Varying a nanobody against a Bacteroides HipA N-terminal domain protein

The starting design was a 121-residue nanobody set against a HipA N-terminal domain-containing protein from Bacteroides.

Target sequence: MRELKIFCNHIYAGLLTEHSKQEYTFCYDDGYFINPSLPAISLTLSKSHQSYTSQYLFPFFTNLLPEGANKKIFCRLCKINEEDYFSILSALEIKDMLRS

Starting nanobody: EVQLVESGGGLVQPGGSLTLSCAASGSTLEFNIMAWYRQAPGKKRELVAGIMYAGITNYMDSVKGRFTISRDNAKNSVYLQMNSLRAEDTAVYYCTALYYDFRGRDLYEYWGQGTLVTVSS

The predicted pose of the binder on its target:
């Protein structure tokens, strides 16, 4: 089980958890969830629900990852398997998810 | 403009110690990884040690236990403490830093000019 804290605009938004290679959850922090002034981290992980479960790493996170030559450079330096998307996301330390 | 400035290289006897330093200037970027590479004459450049922003480290096998990488995130600096130096450690050592901009999905890789370390009697 591996966990990542997710921040939006420097505010703790929630916890992304890999329970297994086939089970992921994202759960909004209680304070972040109830505060109407704070935005959802994405359209697909909206604040209509506090918790989300998936068999795969949520597309919002995988779409942040480097691809092609950049992925190879990053994974070589970190000694990470290129197919281990959660490890790549963790090593990037993307601590501040800004809505685009 | 980002510039990596290395220092601390020189001539040292076998069994001696050196500390390499590298400071990034011209930027407030928080680098995902800072690292040291080396290249000996006639050999390919090789990764010596790397350190992530949170302090997680990796080392090549031949330097593990002898070299220690560290970083000071407030100073945008990385250090390599080299102990128990051997002749085979003779090389030009290069500082590197990687910054990943997830918004544009761009990886920026910066390199210093290198500092020579010579281990000789």
């Amino acid at each position: 089980m591996r966990e990542l804290k997710i921040f939006c605009n420097h505010i703790y938004a929630g916890l992304l958890t890999e329970h297994s290679k086939q089970e992921y959850t994202f759960c909004y922090d209680d304070g972040y969830f109830i505060n109407p002034s704070l935005p959802a981290i994405s359209l697909t992980l909206s604040k209509s629900h506090q918790s989300y479960t998936s068999q795969y790493l949520f597309p919002f996170f995988t779409n942040l990852l480097p691809e092609g030559a950049n992925k190879k450079i990053f994974c070589r330096l970190c000694k990470i398997n290129e197919e281990d998307y959660f490890s790549i996301l963790s090593a990037l330390e993307i601590k501040d998810m800004l809505r685009s | 403009e980002v510039q990596l400035v290395e220092s601390g290289g020189g001539l040292v006897q076998p069994g001696g110690s050196l500390t390499l330093s590298c400071a990034a200037s011209g930027s407030t970027l928080e680098f995902n990884i800072m690292a040291w590479y080396r290249q000996a004459p006639g050999k390919k450049r090789e990764l010596v040690a790397g350190i992530m922003y949170a302090g997680i480290t990796n080392y090549m096998d031949s330097v593990k236990g002898r070299f220690t990488i560290s970083r000071d995130n407030a100073k945008n600096s990385v250090y390599l403490q080299m102990n128990s130096l051997r002749a085979e450690d003779t090389a030009v050592y290069y500082c590197t830093a990687l910054y990943y901009d997830f918004r544009g999905r761009d990886l920026y890789e910066y390199w210093g000019q290198g500092t020579l370390v010579t281990v000789s009697s």

Numbering runs sequentially along each chain, not by an antibody scheme. The nanobody's CDR1, CDR2 and framework gathered around the target's helical residues F74, L77 and C78, while CDR3 lay along the target's stretch from N63 to E67. All structures and binding effects here were computed, not measured. Each design was made from the best one so far, called the parent.

1. Y100W replaced a CDR3 tyrosine that hydrogen-bonded to the target's backbone at L64 and L65 and rested against L64, P66 and L92. Predicted affinity came out about even with the parent's, and the tyrosine stayed. Tryptophan kept the L64 bond and touched L65, P66 and L92, suggesting that another aromatic hydrogen-bond donor could do much the same job.

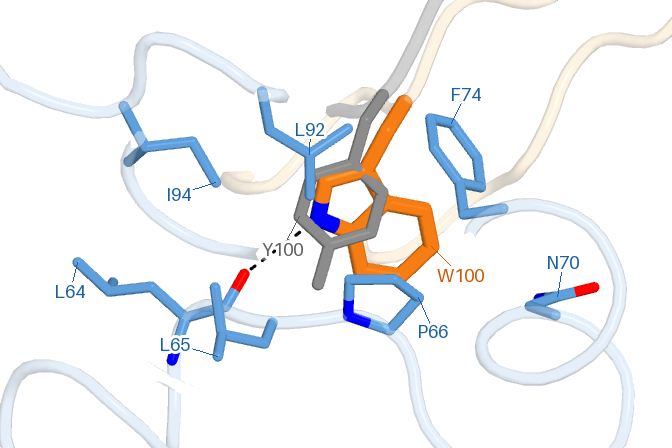
Y100W, with the old side chain gray, the new one orange, and target residues including L64, L65, P66 and L92 blue. In every panel, a dashed line is a polar contact in that particular model; some don't hold up in repeat predictions, and the text doesn't count them.

2. I33V shortened a CDR1 residue nestled against the target's F74, L77 and C78. Modelled recognition of the target was better, and this design became the parent. Valine touched the same residues, so the contacts did not explain the gain, though a smaller side chain may have fitted more comfortably.

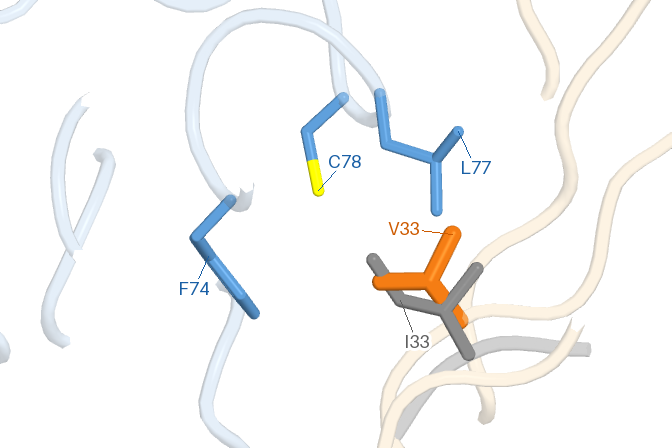
I33V beside target F74, L77 and C78.

3. L107F put a ring in place of a CDR3 leucine that touched the target's N70 and I73. Against the parent, it was predicted to lose heavily on binding. Phenylalanine met target P66, N70, F74 and L92, but the nanobody's V33, A35 and L98 lost contact with C78, L77 and F74, respectively. Accommodating the ring in this parent may have loosened the hold on the helix.

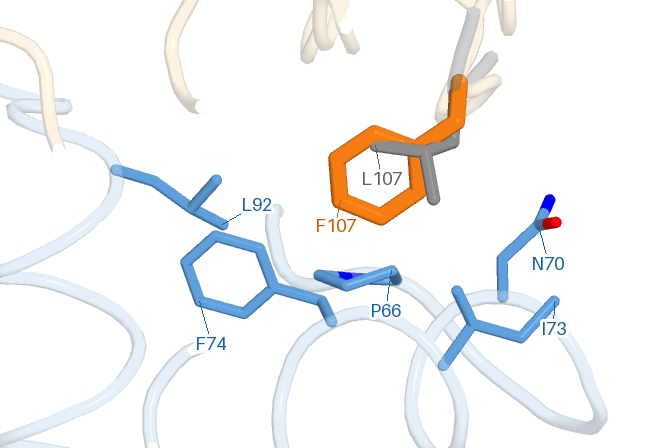
L107F among target P66, N70, I73, F74 and L92.

4. E30L and A35W changed CDR1, where the glutamate formed a salt bridge with target K95 and the alanine touched target L77. Per the model, binding moved sharply downward. The complex could not be placed reliably. Either the lost charge or crowding at L77 could have been responsible.

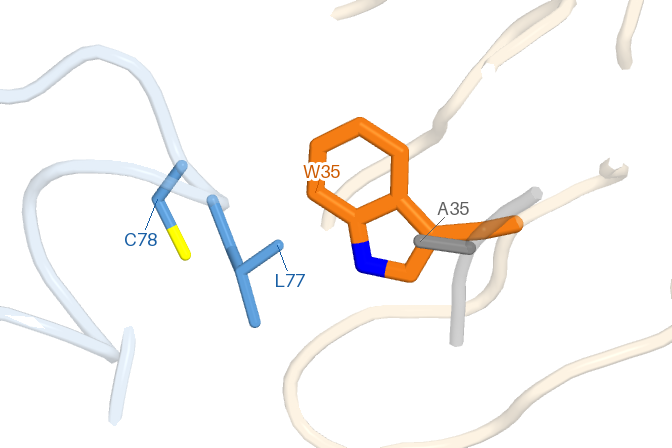
A35W with target L77 and C78.

5. A35Y enlarged the same alanine beside target L77, while A54K replaced a CDR2 alanine that grazed target E93. This form was predicted to perform far worse than the parent. The lysine gained a salt bridge to E93 and a hydrogen bond to target S90. The tyrosine touched L77, but the nanobody's V33 and Y37 no longer did. Bulk at 35 may have displaced them, although neither mutation was tested alone.

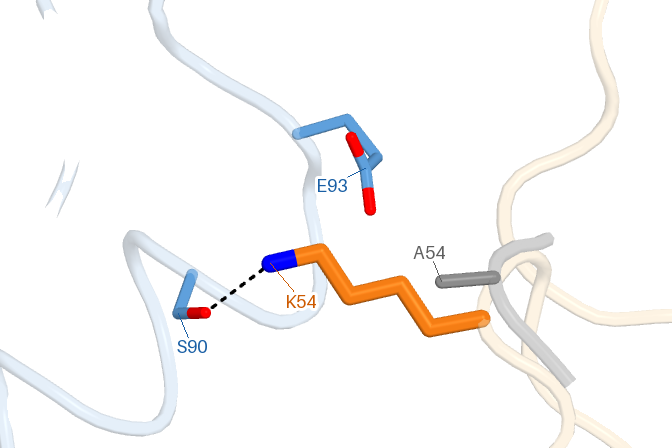
A54K near target S90 and E93.

6. R105N removed a CDR3 arginine that formed a salt bridge with target E67 and hydrogen-bonded to the backbone of N63 and L65. The mutation was unfavorable for computed binding. Asparagine made hydrogen bonds to the target's E67 backbone and N70 instead, which probably could not make up for arginine's charge and reach.

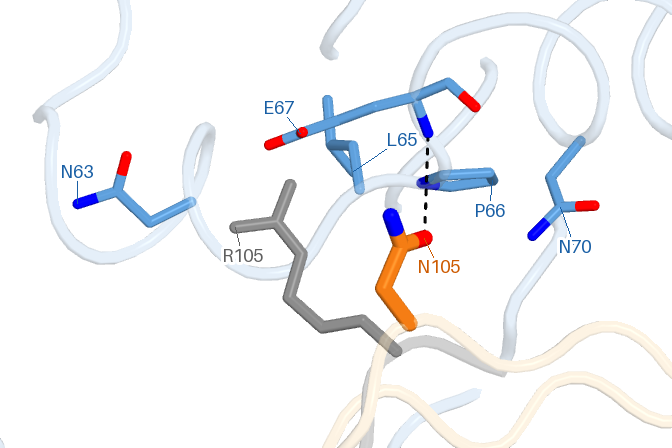
R105N with target N63, L65, E67 and N70.

7. N32M and V33M altered neighbors in CDR1: the asparagine hydrogen-bonded to the target's L92 backbone, and the valine sat against F74, L77 and C78. Predicted affinity came out far behind the parent's, with no dependable binding geometry. Methionine cannot donate a side-chain hydrogen bond and may have been too long at 33, but the effects could not be separated.

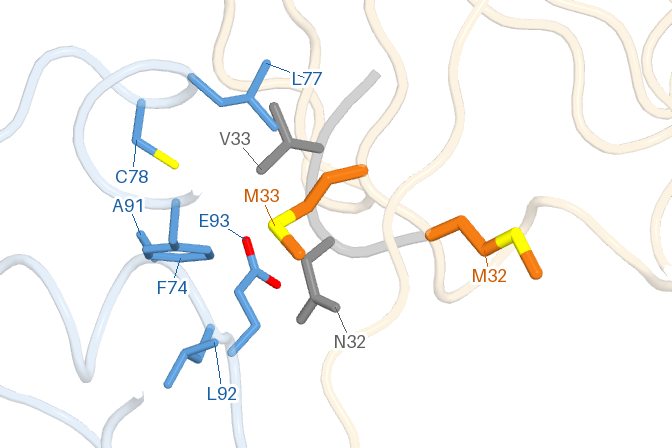
N32M and V33M beside target F74, L77, C78 and L92.

8. Y100E put an acid in place of the tyrosine bonded to the target's L64 and L65 backbone. Modelled recognition was much poorer, and the nanobody's placement was uncertain. Glutamate likely suited this site badly because it offered neither a ring to cover target P66 and L92 nor a donor for backbone carbonyls.

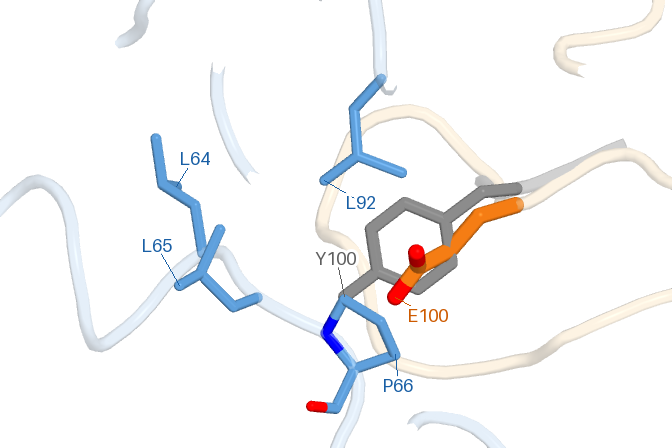
Y100E laid onto the parent's pose, with target L64, L65, P66 and L92.

9. R103F replaced a CDR3 arginine that only brushed the target's L98. Against the parent, it likely lost on binding, according to the prediction. Phenylalanine made equally faint contact, leaving the decline unexplained.

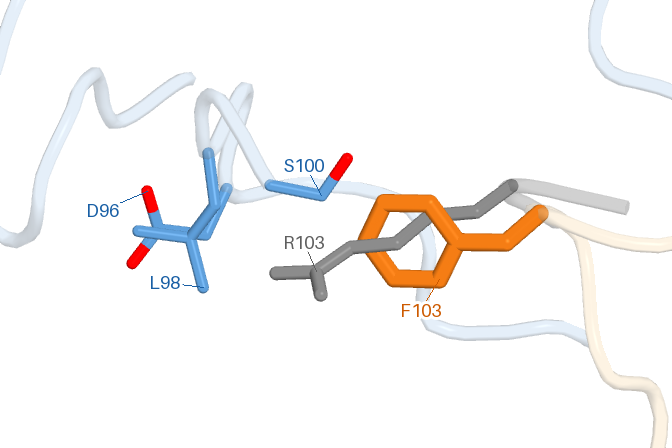
R103F near target D96, L98 and S100.

10. L98V and F102Y came together in CDR3. The nanobody's leucine had touched target I73, F74 and L77, and its phenylalanine target L64 and I94. Per the model, binding moved upward, and both mutations entered the parent. Valine retained only L77, while tyrosine kept the ring's contacts and added a hydrogen bond to the target's D96 backbone. That bond plausibly helped, but the gain belonged to the pair.

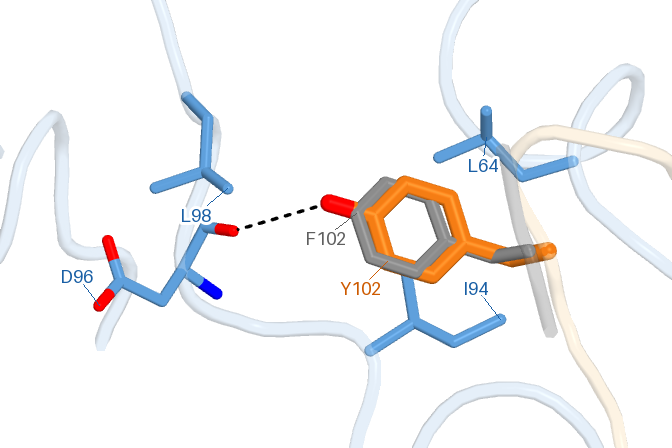
F102Y among target L64, I94, D96 and L98.

11. V98F enlarged the new valine, which leaned on target L77. This form was predicted to perform on a par with the parent, so valine stayed. Phenylalanine also touched L77, and the nanobody's Y102 gained a hydrogen bond to the target's L98 backbone. The position seemed tolerant of different hydrophobic sizes.

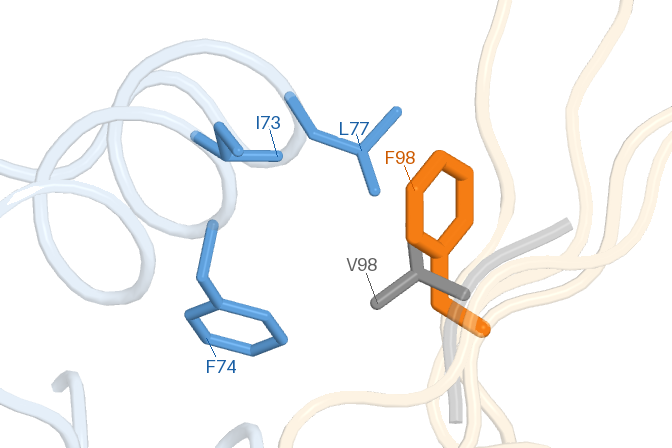
V98F beside target I73, F74 and L77.

12. V33W placed a very large side chain where valine met the target's F74, L77 and C78. It was strongly unfavorable for predicted binding. Tryptophan lost F74, and the nanobody's N58 lost its bond to the L77 backbone, although framework Y37 gained one there. The bulk apparently shifted how the nanobody sat on the helix.

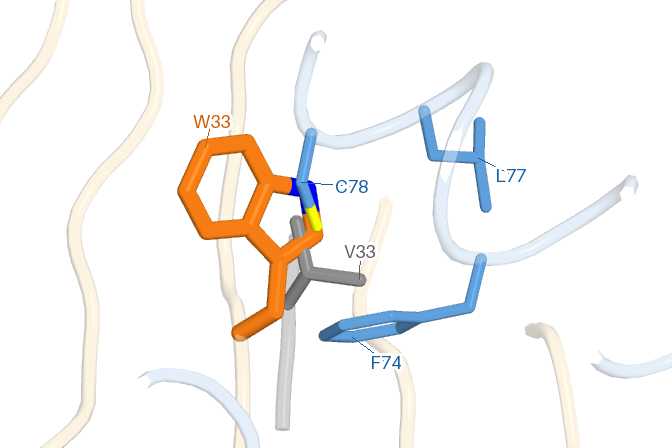
V33W with target F74, L77 and C78.

13. Y100L and R105H changed CDR3, where the tyrosine bonded to the target's L64 and L65 backbone and the arginine engaged L65 and E67. Computed affinity came out far behind the parent's. Leucine touched target F74 and L92 without hydrogen bonding, and histidine bonded to the N63 backbone without a salt bridge. Both polar losses probably contributed.

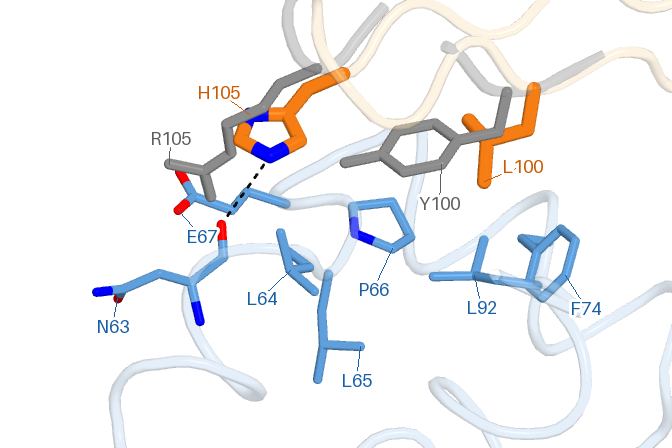
Y100L and R105H among target N63, L64, L65, E67, F74 and L92.

14. N58G removed a CDR2 side chain that hydrogen-bonded to the target's L77 backbone and lay against K79. Predicted recognition was far poorer, and no trustworthy arrangement of the complex emerged. The asparagine may have helped secure the end of the target's helix.

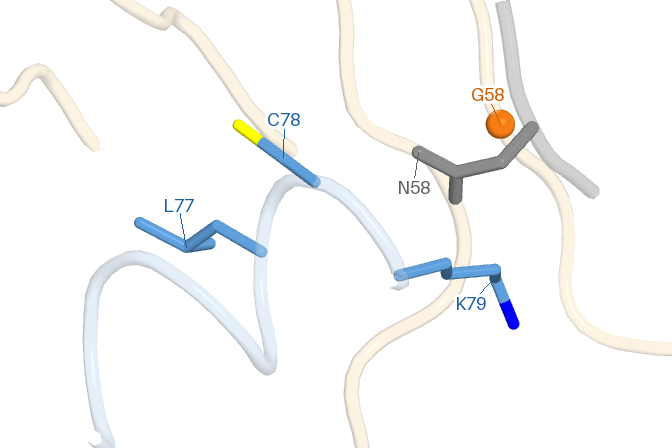
N58G near target L77, C78 and K79.

15. L107F was tried in the parent carrying V98 and Y102, where the leucine touched only target N70. It was predicted to win on binding and was carried forward. The ring spanned target P66, N70, I73 and F74. The nanobody's R103 and E109 gained contact with target L98 and I73, respectively, though Y100 lost its L65 bond. The contrast with design 3 suggested that L98V, F102Y or both had helped the ring fit.

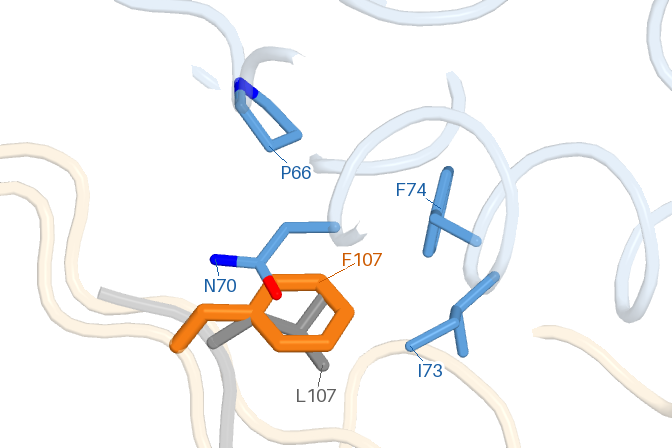
L107F among target P66, N70, I73 and F74.

16. F107W enlarged the ring lying against target P66, N70, I73 and F74. In the model, this form performed worse than the parent. Tryptophan kept those contacts and added a hydrogen bond to N70, but the nanobody's V98, Y100 and E109 lost target L77, I94 and I73, respectively. The disturbance probably outweighed the new bond.

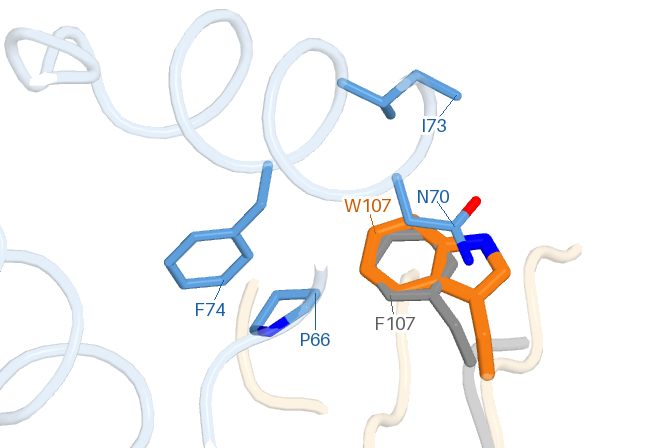
F107W with target P66, N70, I73 and F74.

17. N58H replaced the asparagine bonded to the target's L77 backbone, and F107L removed the ring covering P66, N70, I73 and F74. The pair was strongly unfavorable for computed binding. Histidine kept the bond and touched target C78 and K79, while leucine held only N70 and F74. Undoing design 15 likely cost something, but histidine's share remained unknown.

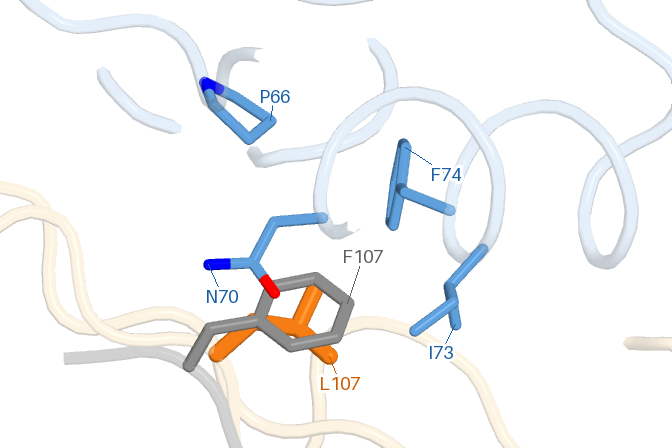
F107L beside target P66, N70, I73 and F74.

The best overall was design 15, which carried I33V, L98V, F102Y and L107F. It was predicted to bind far better than the start, with a confidently modelled interface.

Final nanobody: EVQLVESGGGLVQPGGSLTLSCAASGSTLEFNVMAWYRQAPGKKRELVAGIMYAGITNYMDSVKGRFTISRDNAKNSVYLQMNSLRAEDTAVYYCTAVYYDYRGRDFYEYWGQGTLVTVSS

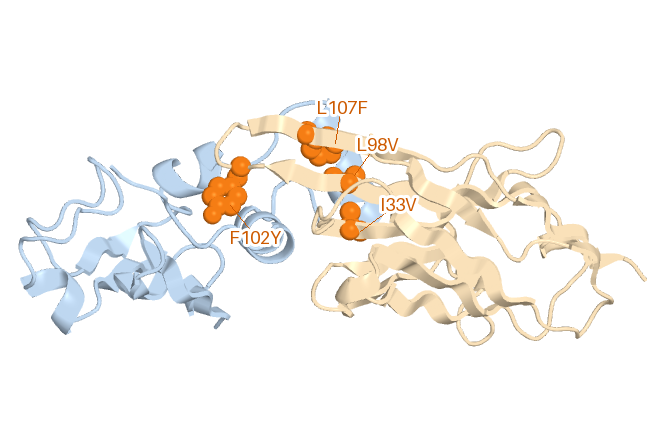
The final complex, with the target pale blue, the nanobody pale orange, and side chains that differ from the start as orange spheres.

Against the target's F74, L77 and C78 helix, the predictions favored a compact nanobody surface: valine at 33, alanine at 35 and a hydrophobic residue at 98, with asparagine at 58 bonding to the backbone. Along the target's N63 to E67 stretch, they favored an aromatic hydrogen-bond donor at 100 and arginine at 105 to pair with E67. Tyrosine at 102 was favored together with valine at 98, and phenylalanine at 107 only once that pair was present.

The predictions argued against tryptophan at 33 or 107, glutamate at 100, glycine at 58, phenylalanine at 103 and giving up the arginine at 105. Large rings at 35 also fared badly, though only paired mutations tested them. Throughout, a new contact was of little predicted use when neighboring residues lost their hold on the helix.